Q: The target is the coatomer beta subunit from Mesangiospermae: MASSSSGTPIPAPEAVQVLVSSLVDESPLVRDASMASLKDVATLNPLLVLDRCSAVARGGRRRFGNMAGVFQVMSFGVGALDKKDVDPSFMVKLAKLATAEMISSKGLNADWQRAAAWLLVSIGSHLPDLMMEEIFLHL

The starting nanobody, numbered sequentially, is: QVQLQESGGGLVQAGGSLRLSCAVSGITVSRAAMYWYRQAPGKQRELVAIILTEAFKDYADSAKGRFTISRDNTKNTVYLQMDNLKPEDTAVYYCNAGAFGDEYWGQGTQVTVSS

The predicted pose of the binder on its target:
């Protein structure tokens, strides 16, 4: 699978899913490589990366300390969206994932809570009123 | 290149005040989650304050009521106003930013509070 942004074909959704699953690998080297690859894919097709990451975030599985990577890639992906691709109803869904994660544990210092805050801020770069509403209603 | 540079630290007597500054270049503070951390000798680094927007600021229990985080978007700078300082506040204070899936750290500024 190619991860370069220049002249590289966009990977199939199944290949993106494998990369997203690798964000929670025990090895820091695998996690870092997967993060870099997914950021490259998100530069070209942020919606595909966001779709796959959000599905993992919603999945109902036990959360591990490494879910931070999933939120970090989503934050990057939202930042990479062109204005025309910013769908408000999808952004609401992502914002709710972010605020739910920020609420779910004590403190502001857990890596996944910090990464979720980064996602909310990225959404706010496109839709500041949505970010403000989510903060006011839920945080 | 993203750079975060802290300043404003120093020696101050208990009960006194300091204002820390974090000058940021390479990213826009209004589009980042901005944090202050501190690390005392022999201790783990701990979160002190976070600002996401002017409407969302939060603080560690040890800082509540005494410390205020703020930002000036025109100067691209984040501040930590520290009042009623205690010897326990002695630490290196670090500015930290999260933006678009990346994290950045400053070099730190020393705060020493004498009794």
């Amino acid at each position: 699978m190619a991860s370069s942004s220049s002249g590289t074909p966009i990977p199939a959704p199944e290949a993106v899913q494998v990369l997203v699953s690798s964000l929670v690998d025990e090895s820091p080297l695998v996690r870092d490589a997967s993060m870099a690859s997914l950021k490259d894919v998100a530069t070209l097709n942020p919606l595909l990366v966001l779709d796959r990451c959000s599905a993992v975030a919603r999945g109902g599985r036990r959360r591990f300390g490494n879910m931070a990577g999933v939120f970090q890639v989503m934050s990057f992906g939202v930042g990479a969206l062109d204005k025309k691709d910013v769908d408000p109803s999808f952004m609401v869904k992502l914002a709710k994932l972010a605020t739910a994660e920020m609420i779910s544990s004590k403190g502001l210092n857990a890596d996944w809570q910090r990464a979720a805050a980064w996602l909310l801020v990225s959404i706010g770069s496109h839709l500041p009123d949505l970010m403000m509403e989510e903060i006011f209603l839920h945080l | 290149q993203v750079q975060l540079q802290e300043s404003g630290g120093g020696l101050v007597q208990a009960g006194g005040s300091l204002r820390l500054s974090c000058a940021v270049s390479g990213i826009t503070v209004s589009r980042a989650a901005m944090y202050w951390y501190r690390q005392a000798p022999g201790k783990q680094r701990e979160l002190v304050a976070i600002i996401l927007t002017e409407a969302f600021k939060d603080y560690a229990d040890s800082a509540k009521g005494r410390f205020t985080i703020s930002r000036d978007n025109t100067k691209n700078t984040v501040y930590l106003q520290m009042d009623n300082l205690k010897p326990e506040d002695t630490a290196v204070y670090y500015c930290n930013a999260g933006a678009f899936g990346d994290e950045y750290w400053g070099q730190g500024t020393q705060v020493t509070v004498s009794s």

A: Every structure and every change in binding described here is a computational estimate, not a measurement.

Q: How does D58F affect the binder's affinity?

A: Predicted affinity falls sharply, so the starting design remains the running best. Asp58 in CDR2 rests against target Leu108, whereas the Phe58 variant has no reliable placement, leaving the cause unclear.

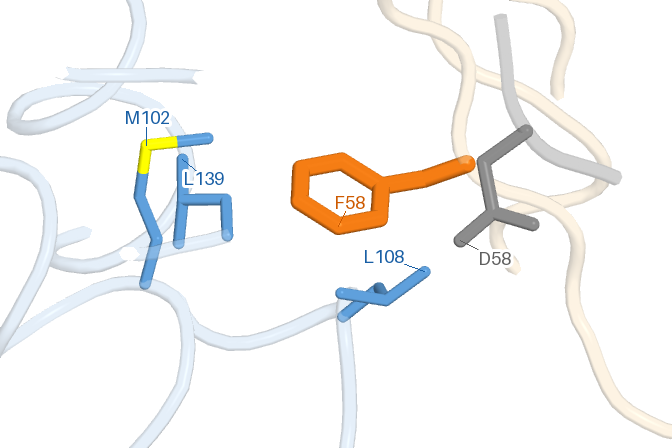
D58F is shown with target Met102, Leu108 and Leu139, with the old side chain gray, the new one orange and target residues blue. Here and below, any dashes link polar atoms that lie close in one sampled model; the description keeps to bonds found in a majority of the models.

Q: Does V29I+F100V leave affinity intact?

A: No, predicted affinity drops steeply. Binder Val29 in CDR1 has no stable contact, while Phe100 in CDR3 lies against target Gly79. Valine may be too short to replace that ring, but neither mutation is isolated.

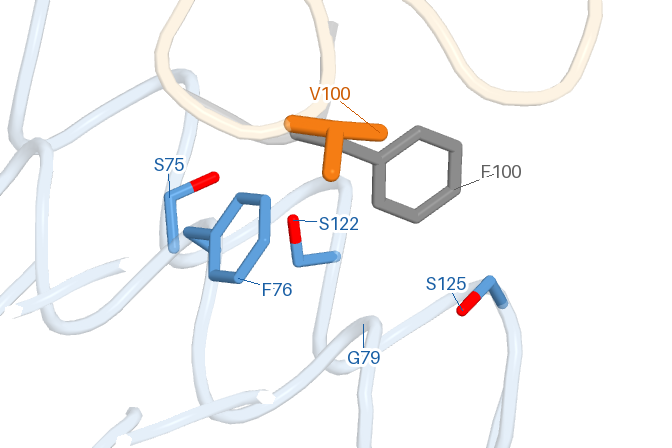
F100V is overlaid on the earlier pose with target Ser75, Phe76, Gly79, Ser122 and Ser125.

Q: Does the nanobody bind better with I50V+D58F?

A: Yes, it is predicted to, and this becomes the running best. In CDR2, Val50 gives up Ile50's contact with target Leu108, while Phe58 covers target Gly107 and Leu108. Since D58F alone fares badly, the smaller valine may make room for the ring against this loop.

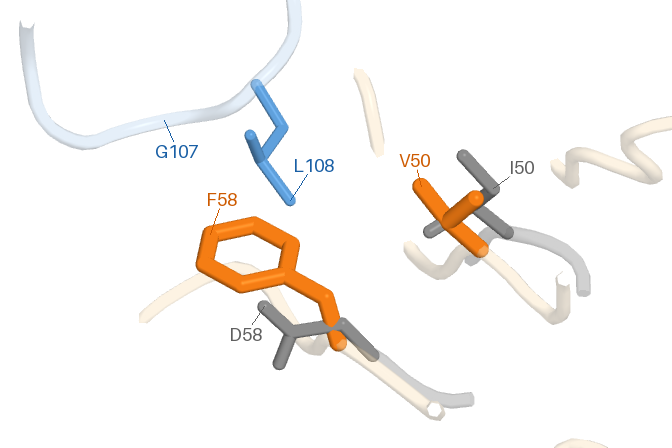
I50V+D58F is shown with target Gly107 and Leu108.

Q: Might the N96D+G98N variant bind more poorly?

A: Yes, much poorer binding is expected. In the running best, CDR3 residues Asn96 and Gly98 only graze target Arg114 and Trp118, respectively. Added charge or bulk might disturb the loop, though these light contacts explain little.

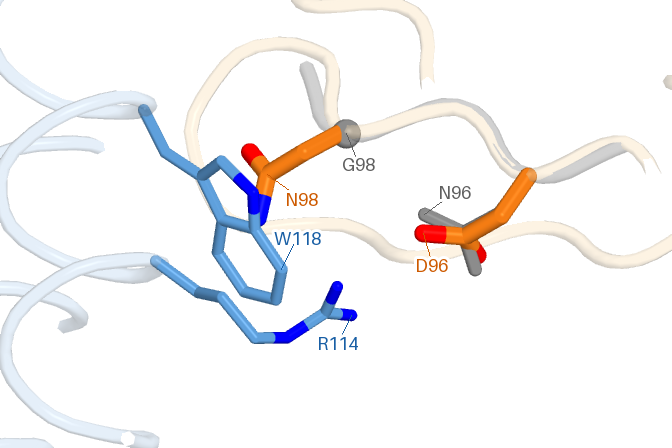
N96D+G98N is overlaid on the earlier pose with target Arg114 and Trp118.

Q: What does G101S+D102Y do to affinity?

A: Computed affinity decreases greatly. Binder Gly101 hydrogen-bonds through its backbone to target Gln72 and Ser75, and binder Asp102 brushes target Lys39 and Trp118. The variant finds no convincing fit, perhaps because larger side chains obstruct the backbone's close approach.

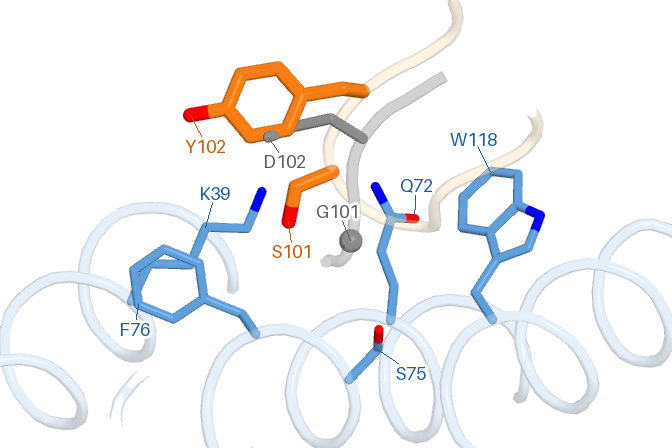
G101S+D102Y is overlaid on the earlier pose with target Lys39, Gln72, Ser75 and Trp118.

Q: Is affinity preserved with F56I+F58W?

A: No, a large drop is predicted. Binder Phe56 nestles among target Met102, Leu108, Ile135 and Leu139, with binder Phe58 also meeting Leu108. Both replacements remain hydrophobic, suggesting that shape matters at one or both positions.

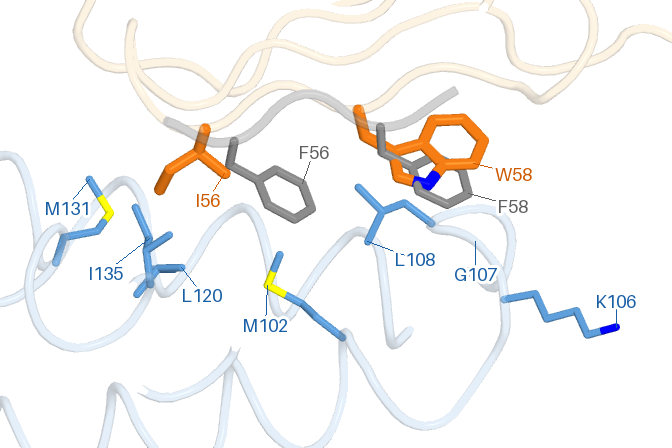
F56I+F58W is shown with target Met102, Gly107, Leu108 and Ile135.

Q: Is binding better with F58Y+G98D?

A: No, it is predicted to be far worse. The binder gains a hydroxyl on the ring facing target Gly107 and Leu108, and a charge near target Trp118. Either polar group could be costly to bury.

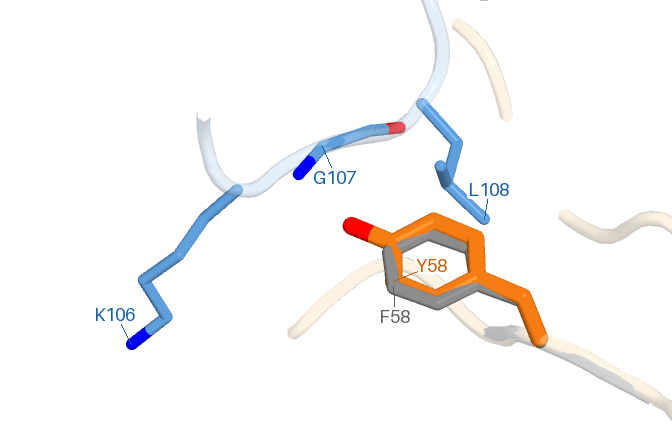
F58Y is overlaid on the earlier pose with target Lys106, Gly107 and Leu108.

Q: Would F100H be expected to weaken binding?

A: Yes, much weaker binding is expected. Binder Phe100 sits against Gly79, Ser122 and Ser125 on the target's helices. These small residues probably offer a surface that suits a phenyl ring better than the smaller, more polar histidine.

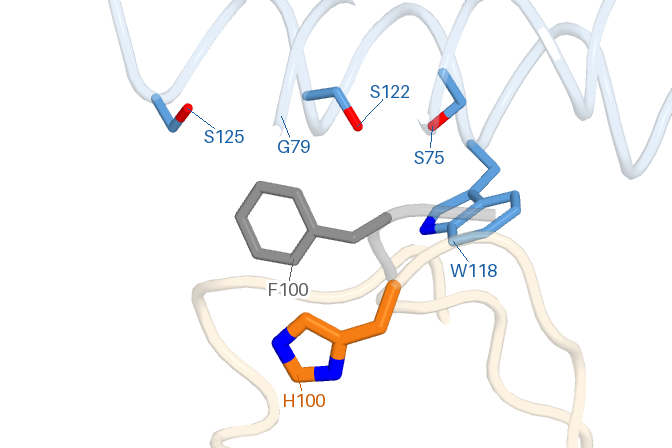
F100H is shown with target Gly79, Ser122 and Ser125.

Q: What is the effect of G98E+E103D on affinity?

A: Modelled affinity falls greatly. Binder Glu103 forms a salt bridge with target Arg114 and leans on target Trp118. Aspartate keeps the charge but may lack the reach, while glutamate replacing binder Gly98 could crowd the same tryptophan.

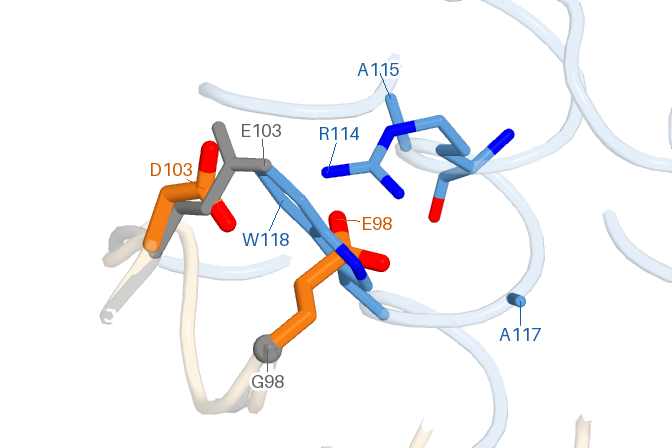
G98E+E103D is overlaid on the earlier pose with target Arg114 and Trp118.

Q: Does affinity hold up with F58Y+E103Q?

A: No, predicted affinity drops heavily. Glutamine cannot form the salt bridge to target Arg114, and tyrosine again adds a hydroxyl near target Leu108. Their effects cannot be separated.

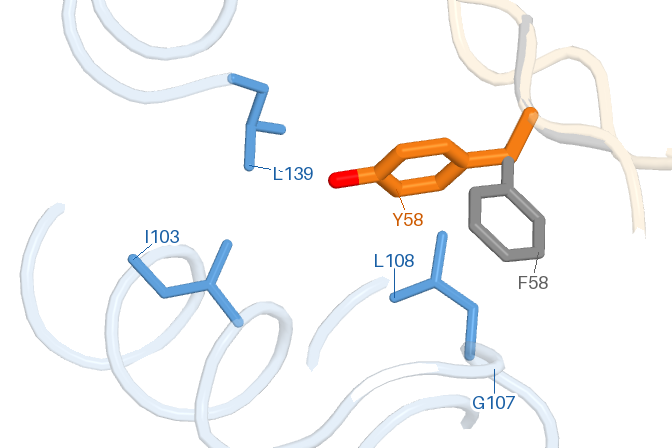
F58Y is overlaid on the earlier pose with target Gly107, Leu108 and Leu139.

Q: Does G101K+E103P improve binding?

A: No, computed binding is far worse. Lysine adds bulk where the binder's backbone meets target Gln72 and Ser75. Proline removes the charge paired with target Arg114 and may distort CDR3.

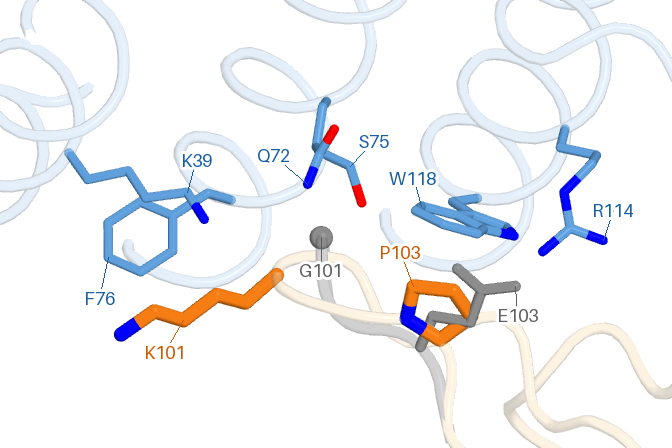
G101K+E103P is overlaid on the earlier pose with target Gln72, Ser75, Arg114 and Trp118.

Q: Might the R31K+D102N variant bind more poorly?

A: No, it is predicted to bind better and becomes the running best. In CDR1, Arg31 only skims target Val121 and Ser125, whereas Lys31 settles against Ser125. Binder Asn102, like the aspartate, lightly touches target Lys39 and Trp118. The lysine's closer fit may help, but either mutation could be responsible.

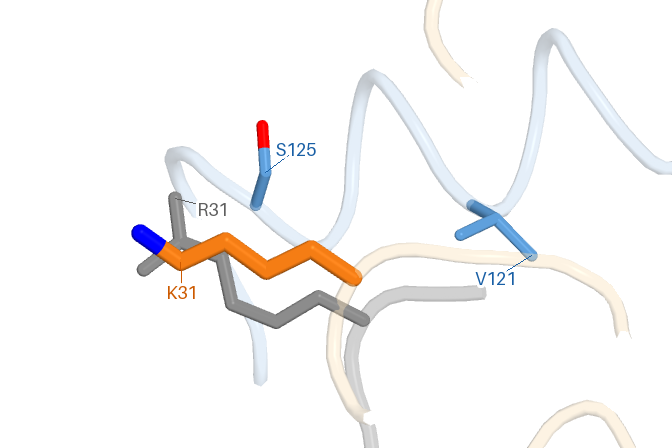
R31K is shown with target Val121 and Ser125.

Q: How does G101M affect affinity?

A: Predicted affinity decreases sharply. The backbone of binder Gly101 hydrogen-bonds to target Lys39, Gln72 and Ser75, and the methionine variant cannot be placed reliably. As with serine and lysine, a side chain may not fit here.

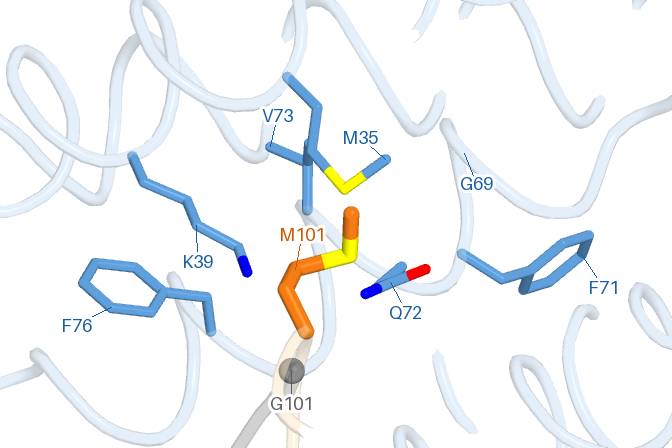
G101M is overlaid on the earlier pose with target Lys39, Gln72 and Phe76.

Q: Does A99Y leave affinity intact?

A: Predicted affinity actually increases greatly, making this the running best. Neither Ala99 nor Tyr99 in CDR3 touches the target consistently, so direct contacts do not explain the gain. Tyrosine might steady the loop.

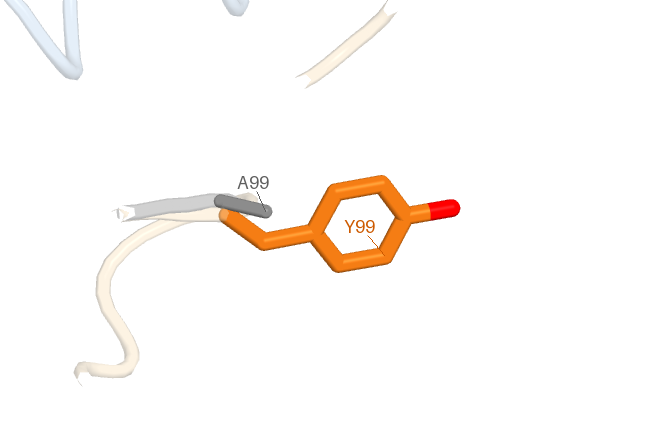
A99Y is shown with no target residue close enough to draw.

Q: Does the nanobody bind better with A32G+N102S?

A: No, modelled binding is far worse. Binder Asn102 now hydrogen-bonds to target Lys39, which the shorter serine only grazes, and the bond from binder Tyr37 to target Asn109 also disappears. Binder position 32 brushes target Val121 either way, though glycine might loosen CDR1.

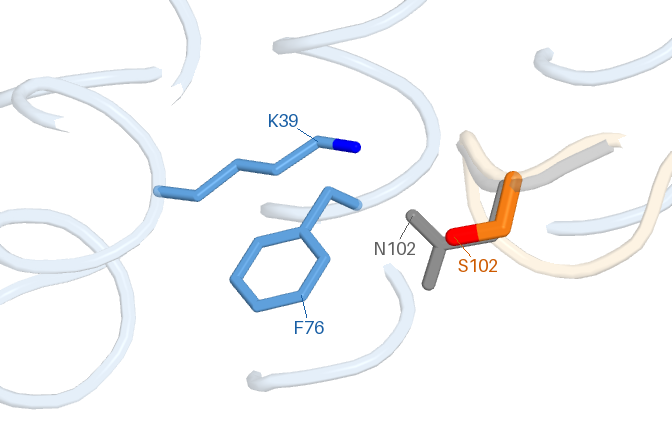
N102S is shown with target Lys39 and Phe76.

Q: Might the F58D+N102D variant bind more weakly?

A: Yes, weaker binding is expected. Binder Asp102 gains a salt bridge to target Lys39, but Asp58 loses the ring's contacts with target Gly107 and Leu108. Binder Tyr37 also loses its bond to target Asn109, and binder Gly101 trades target Ser75 for Gln72. The new charge pair apparently cannot offset the losses.

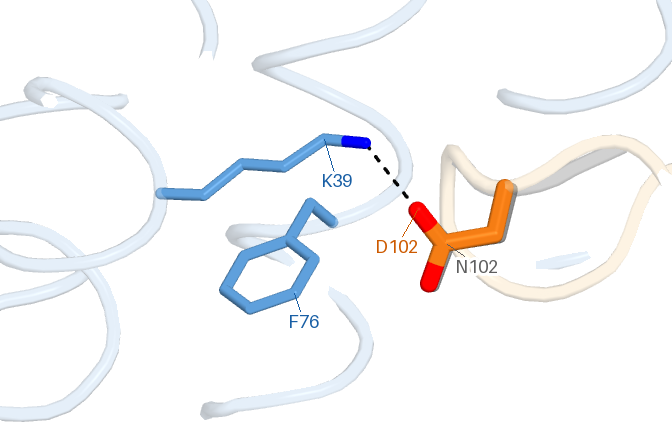
N102D is shown with target Lys39 and Phe76.

Q: Which design is best overall?

A: The one carrying R31K+I50V+D58F+A99Y+D102N, predicted to bind far better than the start: QVQLQESGGGLVQAGGSLRLSCAVSGITVSKAAMYWYRQAPGKQRELVAVILTEAFKFYADSAKGRFTISRDNTKNTVYLQMDNLKPEDTAVYYCNAGYFGNEYWGQGTQVTVSS

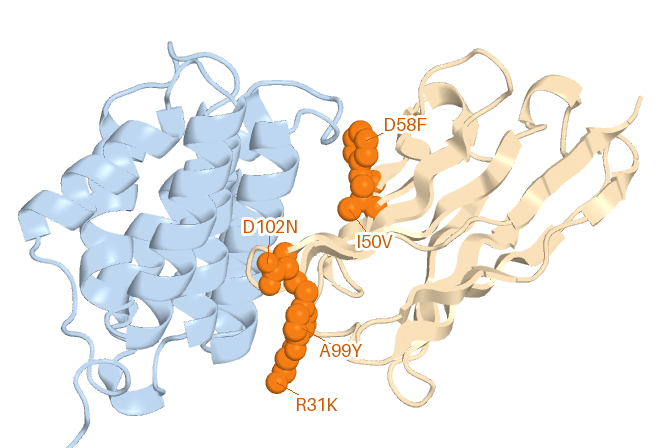
The final complex shows the target in pale blue, the binder in pale orange and the mutated side chains as orange spheres.

Q: What does this target want from a binder?

A: The predictions favor phenylalanines at binder positions 56 and 58 around target Leu108, the latter paired with Val50, and at 100 against target Gly79, Ser122 and Ser125. Target Arg114 and Trp118 are engaged by the binder's long, acidic Glu103 and aromatic Tyr35, with binder Tyr37 and Asn96 hydrogen-bonding to the arginine.

They also favor the binder's Gly101 for backbone hydrogen bonds, Asn102 by target Lys39 together with Lys31 by target Ser125, and Tyr99 despite its lack of steady contact. They argue against histidine at 100 and side chains at 101. Less certainly, since the evidence comes from combined mutations, they disfavor enlarging Gly98, replacing Glu103, or putting tyrosine or tryptophan at 58.